Tuning a nanobody against ribosomal protein L7ae

The target was the 50S ribosomal protein L7ae from Bacillota: MNHIYGTLGIAKAARKLVSGDLLIDAIAQKRVNLVIVCEDASDRTKKNIQNKCAHYLIPCHVYGTVAQMSAALSAHRVAVGIADQGFSKSILNSLKEVKV

The starting nanobody, numbered sequentially along its chain, was: QVQLVESGGGSVQAGGSLRLSCAASGRTSGIYYMAWFRQAPGKERENVAVIDWSDGKTYYAESVKGRFTISRDNAKNTVYLQMNSLKPEDTAVYYCAAFARIGYYGDYDKYRLYWGQGTQVTVSS

The two are predicted to dock like this:
């Protein structure tokens, strides 16, 4: 079982995720600690989110597919912001372990 | 390391009740959240309930809200799922999960998600 998506599932249940129409504002207001964008999101969407995250100094990683993200969140989503330091650190550490 | 053992699954007619248990053992002092997930045939695994281990706050998926109750016994490191008013669409393998802090030295914020083996729940019409 994938640690990142299981963790996202718990974080969603605990009301610690921001997605959809609210995500860009949450990035601009620094209400999220980490943003994950799906690999198969459009290049325009990825660039827009990555640029916003860079501007507001929010860590942003490209990971997984829209299908996987949407299943984990029970909604069609191409990106998600994590509004919790514990969940964010866990996901970030898992992303680093995958790259090694 | 955290080991999780589920029990209490079985078959029941629609409208009935079941109570699942999940006993945690090993390095349980780092548990941050415990949760129940389920996976129906041909579907993705989904979260149904979560309990915050620090303050006892509970959270539920909309599909089970009002029918399922997650609870805990801290002395036994055990989480429960009371499932009432069961429906055929609740048929699934139910998995216990623990989100636990595992780092101590210099790796303070390392967390891991642990899974039980699952217990079958079957609700017949």
């Amino acid at each position: 079982m994938n640690h990142i998506y299981g963790t996202l599932g718990i974080a969603k249940a605990a009301r610690k995720l921001v997605s959809g129409d609210l995500l860009i504002d949450a990035i601009a207001q620094k209400r999220v600690n980490l943003v994950i964008v799906c690999e198969d999101a459009s290049d325009r969407t990825k660039k827009n989110i990555q640029n916003k995250c860079a501007h507001y100094l929010i860590p942003c990683h490209v990971y997984g597919t829209v299908a996987q993200m949407s299943a984990a969140l029970s909604a069609h989503r191409v990106a998600v912001g994590i509004a919790d330091q514990g969940f964010s650190k866990s996901i970030l550490n898992s992303l680093k372990e995958v790259k090694v | 390391q955290v080991q999780l053992v589920e029990s209490g699954g079985g078959s029941v007619q629609a409208g009935g009740s079941l109570r699942l248990s999940c006993a945690a053992s090993g390095r349980t002092s780092g548990i941050y959240y415990m949760a129940w997930f389920r996976q129906a045939p041909g579907k993705e695994r989904e979260n149904v309930a979560v309990i915050d281990w620090s303050d006892g706050k509970t959270y539920y998926a909309e599909s089970v809200k009002g029918r399922f109750t997650i609870s805990r016994d801290n002395a036994k490191n055990t989480v429960y799922l009371q499932m009432n008013s069961l429906k055929p669409e609740d048929t699934a393998v139910y998995y216990c999960a623990a989100f636990a802090r595992i780092g101590y030295y210099g790796d303070y914020d390392k967390y891991r998600l642990y899974w039980g083996q699952g217990t079958q729940v079957t609700v017949s019409s």

All structures and binding effects described here were predicted by computer, not measured.

The first candidate, A35Q/Y59I, came out far behind the starting design in the prediction and could not be placed reliably on the target. The nanobody's Ala35, in CDR1, had rested against target Ile10, while Tyr59, in CDR2, had covered target Ala13, Ala14 and Arg15. A long, polar glutamine may fit poorly where a methyl group met a hydrophobic side chain, but either mutation could have been responsible.

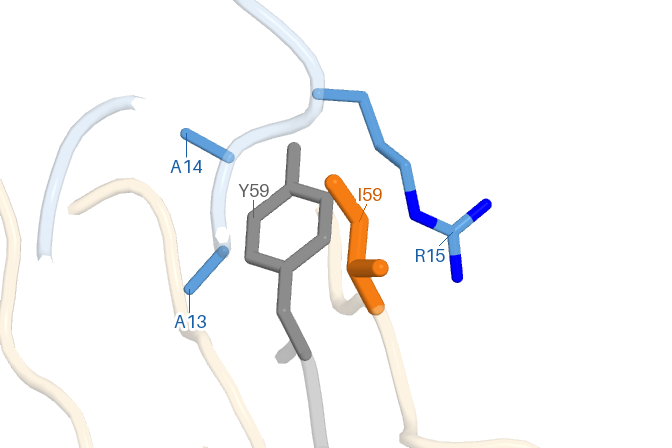
Y59I near target Ala13, Ala14 and Arg15, with the old side chain in gray, the new one in orange and target residues in blue. Only one of the repeated predictions is pictured each time, with dashes for its possible hydrogen bonds; a bond that most other predictions lack is treated as absent in the text.

Y33L/V50I underperformed badly in silico, again without a dependable binding mode. The nanobody's Tyr33, in CDR1, had packed against target Ile10, Ala14 and Phe87, and Val50, in CDR2, against Ile10 and Ala13. Both replacements were hydrophobic, like this patch, which suggested that shape mattered as well as greasiness.

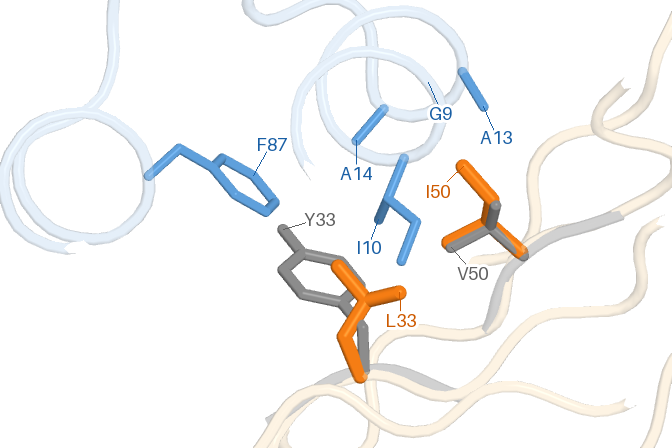
Y33L/V50I laid onto the parent's pose, near target Ile10, Ala13, Ala14 and Phe87.

With Y59S, the modelled interface improved. Serine kept the contact with target Ala13 and gave up those with Ala14 and Arg15. Elsewhere, the nanobody's framework Phe37 gained contact with target Gly6, and its Lys65 no longer sat close to target Arg15. Removing the bulky ring may have let the nanobody settle differently and eased the repulsion between those positive charges. This candidate became the parent sequence.

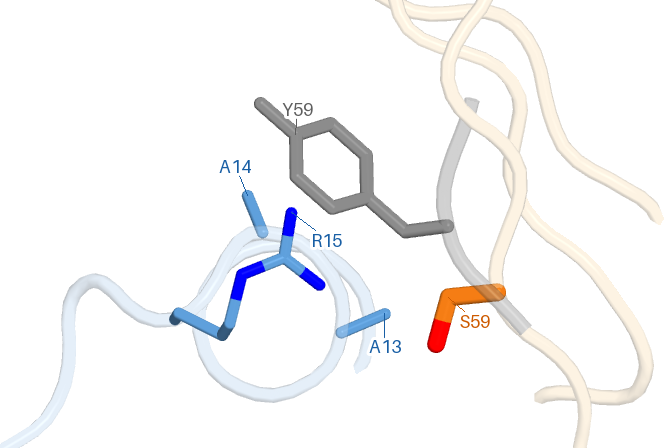
Y59S beside target Ala13, Ala14 and Arg15.

Y33F/S59Y was expected to be a weaker binder than the new parent. Phenylalanine at nanobody position 33 still met target Ile10, Ala14 and Phe87, and the restored Tyr59 again reached Ala14 and Arg15. Undoing the serine mutation plausibly explained the setback, although the missing hydroxyl at position 33 could also have contributed.

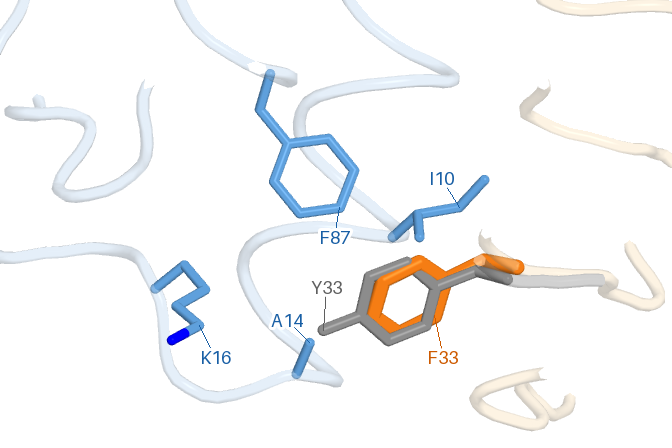
Y33F beside target Ile10, Ala14 and Phe87.

The predicted effect of S59T/L113V was strongly negative, and no trustworthy complex emerged. In the parent sequence, Ser59 touched target Ala13, and Leu113, in CDR3, lay on target Gly6 and Ile10. Both replacements branch close to the backbone, and valine also has less reach than leucine. Crowding at one site or a gap at the other could have been the cause.

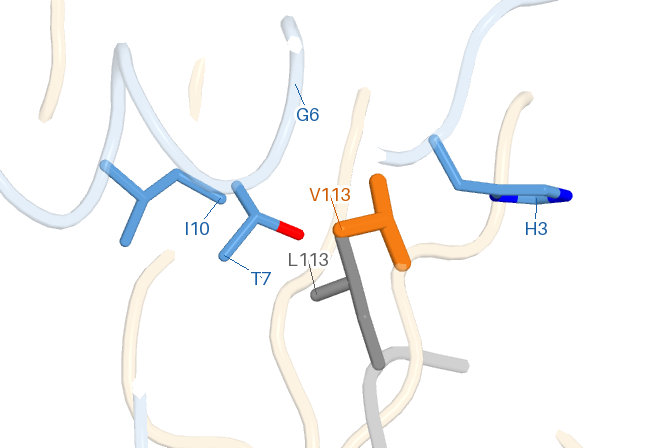
L113V near target His3, Gly6, Thr7 and Ile10.

Y105S left the prediction essentially unchanged. Neither tyrosine nor serine at this CDR3 position made a lasting contact with the target, so the ring seemed dispensable. The parent sequence stayed as it was.

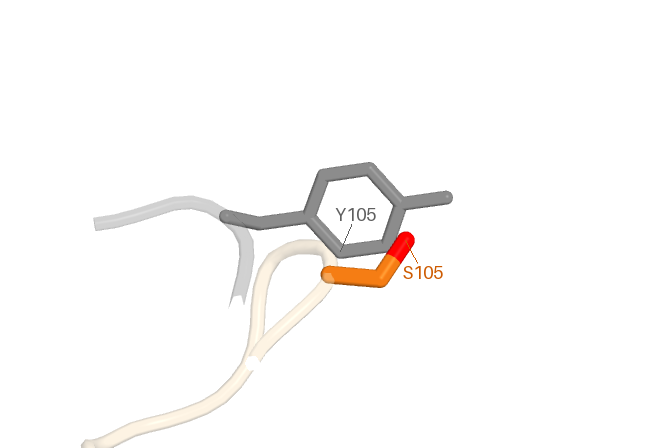
Y105S, with the parent laid onto the new pose and no target residue close enough to be drawn.

Y33I/Y111N fell far behind in the prediction, with its position on the target uncertain. It removed the nanobody ring that lay on target Ile10, Ala14 and Phe87, along with the CDR3 ring that lay on target Gly86 and Lys89. Neither isoleucine nor the small, polar asparagine offers a comparably broad face, and either loss might have mattered.

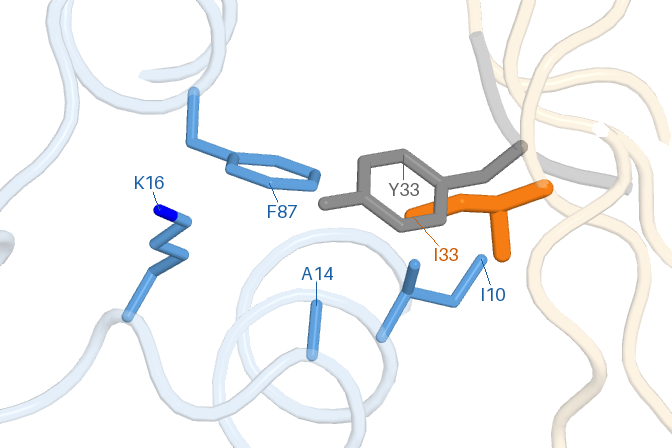
Y33I near target Ile10, Ala14 and Phe87.

For Y33E/L113F, the modelled interface deteriorated sharply, leaving no reliable arrangement to inspect. Glutamate brought a negative charge to the nanobody position that had faced hydrophobic Ile10 and Phe87 on the target, where burying a charge would probably be costly. Whatever phenylalanine did in place of Leu113, over target Gly6 and Ile10, could not be separated from that.

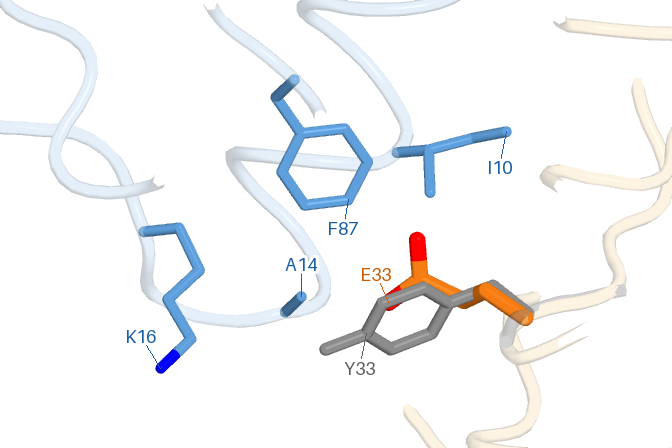
Y33E laid onto the parent's pose, near target Ile10, Ala14, Lys16 and Phe87.

D109M underperformed in silico. The nanobody's Asp109, in CDR3, had formed a salt bridge with target Lys89, whereas the uncharged methionine found no steady partner. Phe99, in the same loop, also lost contact with target Gly86. The mutation appeared to sacrifice a favorable charge pair without adding any packing in return.

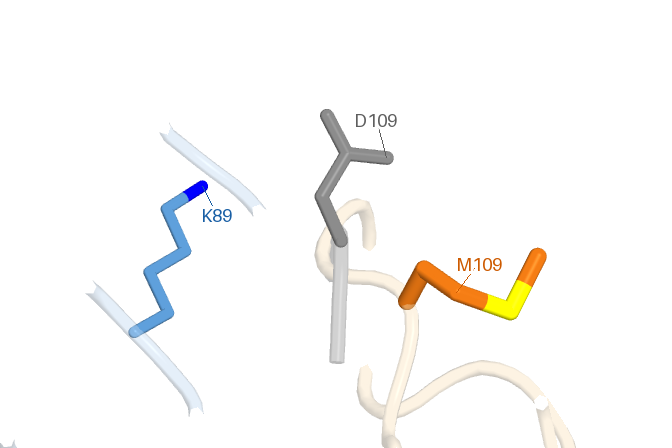
D109M near target Lys89.

Y33R was expected to be a much weaker binder, and it yielded no convincing complex. Here the mutation at nanobody position 33 stood alone, so the damage could be assigned to it. A flexible, positively charged arginine was presumably a poor substitute for an aromatic ring against target Ile10, Ala14 and Phe87.

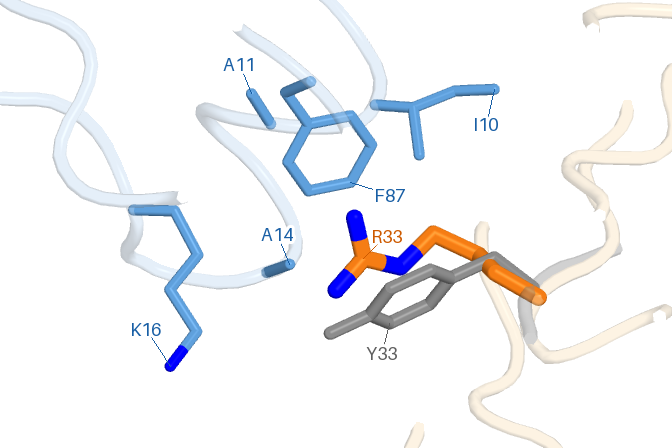
Y33R laid onto the parent's pose, near target Ile10, Ala14, Lys16 and Phe87.

A35I/Y111F had a large negative effect in the prediction, and its placement was unresolved. At nanobody position 111, beside target Gly86 and Lys89, only a hydroxyl was removed, while position 35 gained considerable bulk against target Ile10. Together with the earlier glutamine, this hinted that position 35 had little spare room, although neither mutation there was tested alone.

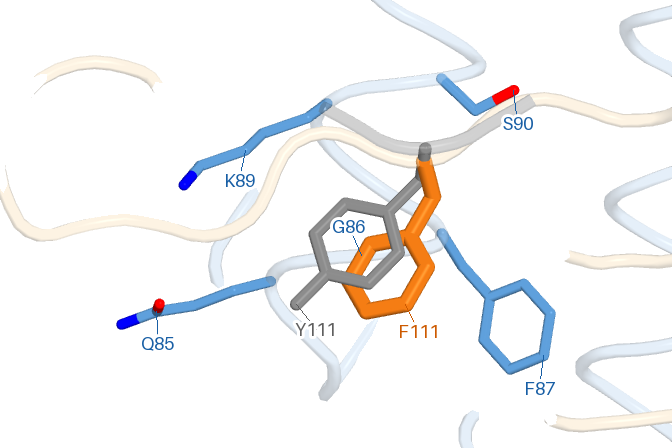
Y111F laid onto the parent's pose, near target Gly86, Phe87, Lys89 and Ser90.

Y32R/Y105S came out ahead in the prediction and became the parent sequence. Neither position touched the target consistently, before or after. Since Y105S alone had been neutral, the gain probably came from Y32R in CDR1 or from the combination. The nanobody's Leu113 gained a backbone hydrogen bond to target His3, while Tyr111 lost contact with target Lys89 and the Asp109 salt bridge disappeared. An indirect shift of CDR3 was possible, but the contacts did not really explain the gain.

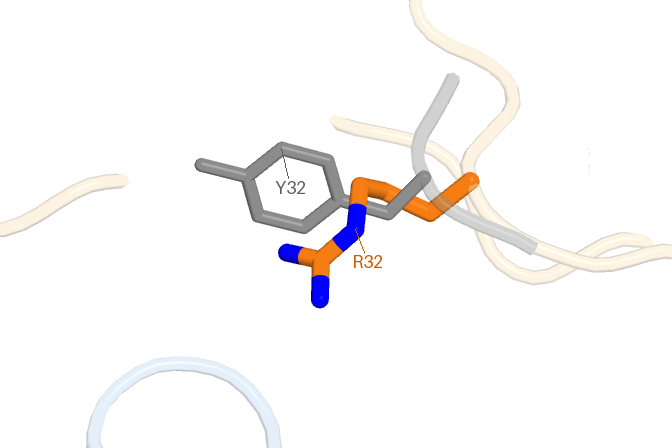
Y32R, with no target residue close enough to be drawn.

Y111L/L113F outperformed that parent in silico and replaced it. Leucine at nanobody position 111 preserved both the packing on target Gly86 and a backbone hydrogen bond to target Ser90. At position 113, leucine had by then packed only on target Gly6, whereas phenylalanine spread across His3, Gly6, Thr7 and Ile10 and kept the backbone hydrogen bond to His3. Glycine has no side chain, so it leaves a flat spot on a helix that can suit a ring. The nanobody's framework Glu44 also gained contact with target Gln68. The wider coverage pointed to L113F, though this pair alone could not establish that.

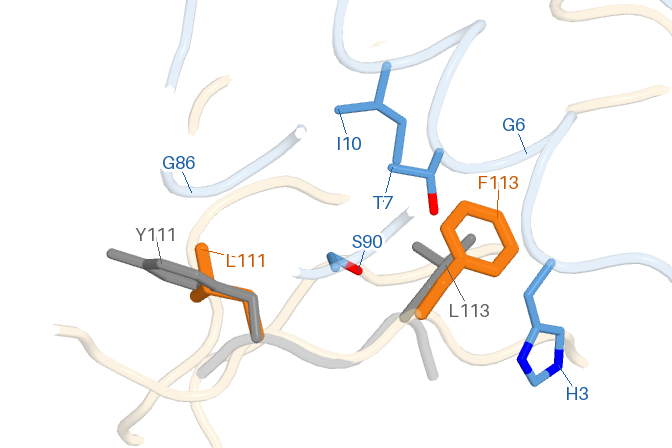
Y111L/L113F against target His3, Gly6, Thr7, Ile10, Gly86 and Ser90.

L111Y, which put the original tyrosine back, improved the modelled interface again. The ring packed on target Gly86 and Phe87, although the backbone hydrogen bond to Ser90 was gone. The nanobody's Phe99 gained contact with target Ile10, Tyr108 reached target Gly86, and Trp115 formed a hydrogen bond to the backbone of target Asn2. In exchange, its Phe37 and Val50 left target Ile10, and Glu44 left target Ala71. This candidate became the parent sequence. It differed from the Y32R/Y105S candidate only by L113F, which showed that the phenylalanine was favorable by itself in the prediction.

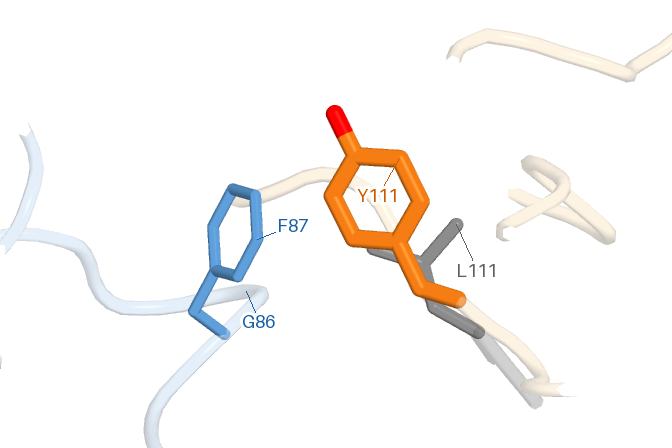
L111Y beside target Gly86 and Phe87.

D52R/F99Y came out far behind in the prediction, with no dependable fit to the target. The nanobody's Asp52, in CDR2, had made no steady contact, but Phe99 had been nestled among target Thr7, Ile10, Phe87 and Ser90. An added hydroxyl might have lacked room or a partner there, or the charge reversal at position 52 might have disturbed the nanobody's own loops.

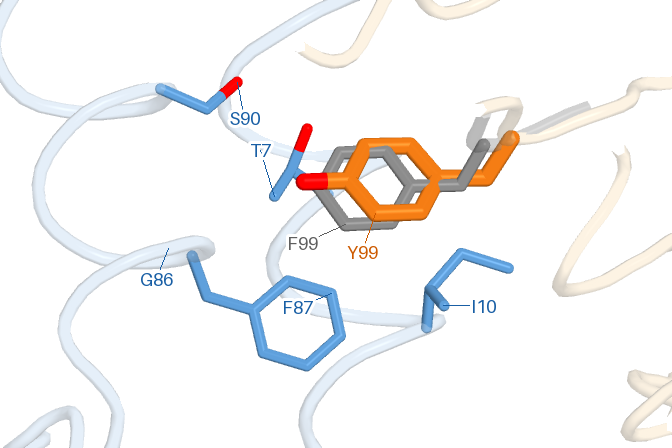
F99Y near target Thr7, Ile10, Phe87 and Ser90.

Y33F/Y108L was expected to be a much weaker binder. Phe33 again retained the contacts with target Ile10, Ala14 and Phe87. In CDR3, however, Tyr108 had covered target Gln85, Gly86 and Lys89, and leucine only grazed Lys89. Contacts shifted elsewhere too: the nanobody's Val50 regained target Ile10 as Phe99 lost it, and framework Glu44 moved from target Ala67 to Ala71. Losing the ring at position 108 was the more visible problem, but a cost from Y33F could not be excluded.

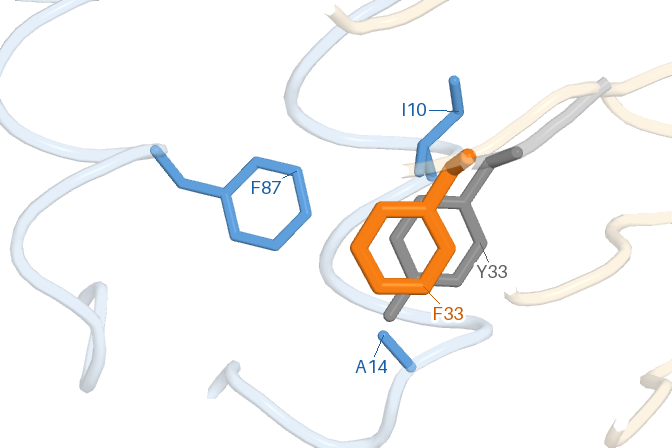
Y33F against target Ile10, Ala14 and Phe87.

V50I underperformed by a wide margin in silico and could not be positioned with confidence. The nanobody's Val50 had rested on target Ala13, and isoleucine is only one carbon larger. That suggested a tight space, and this mutation might have been enough to account for the earlier Y33L/V50I result.

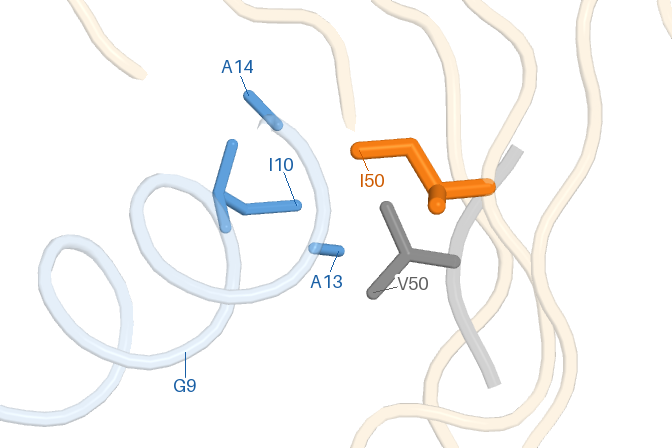
V50I near target Gly9, Ile10, Ala13 and Ala14.

The best design was therefore the one obtained with L111Y, carrying Y32R/Y59S/Y105S/L113F relative to the start. It came out far ahead of the starting nanobody in the prediction, with a confidently modelled interface. Its sequence was: QVQLVESGGGSVQAGGSLRLSCAASGRTSGIRYMAWFRQAPGKERENVAVIDWSDGKTSYAESVKGRFTISRDNAKNTVYLQMNSLKPEDTAVYYCAAFARIGYSGDYDKYRFYWGQGTQVTVSS

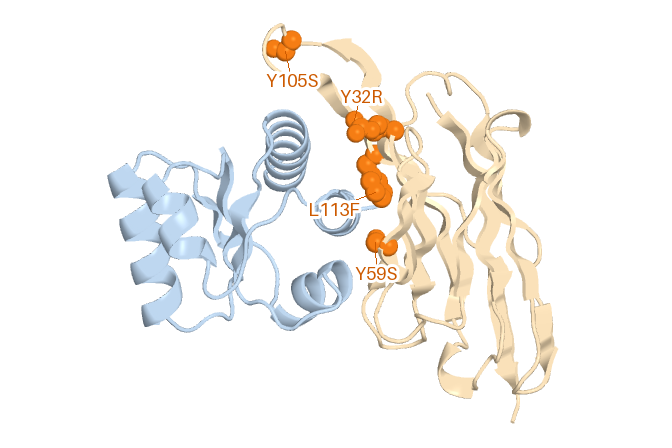
The whole final complex, with the target in pale blue, the nanobody in pale orange and the side chains that differ from the start as orange spheres.

Overall, the predictions favored aromatic side chains over the target's helical surface around Gly6, Ile10, Ala14, Gly86 and Phe87. The nanobody's Tyr33 and Phe99 both met target Ile10 and Phe87, Phe113 covered the helix face from His3 to Ile10, and Tyr108 and Tyr111 lay over Gly86 and its neighbors. Phenylalanine beat leucine at position 113, as tyrosine did at 111. Framework contacts rounded out the interface, with Phe37, Arg45 and Trp115 near the target's N-terminus and Glu44, Glu46 and Asn47 along the stretch from target Ala67 to Ser74.

Beside those rings, the predictions favored compact nanobody residues: valine at 50, serine at 59 and probably alanine at 35. Aspartate was preferred to methionine at 109, although its salt bridge did not persist, and Arg32 with Ser105 helped without direct contact. The changes to avoid were a charge at position 33, extra bulk at 50 and a return to tyrosine at 59. Enlarging position 35, adding a hydroxyl at 99 or removing the ring at 108 also looked unfavorable, though each was seen only alongside another mutation.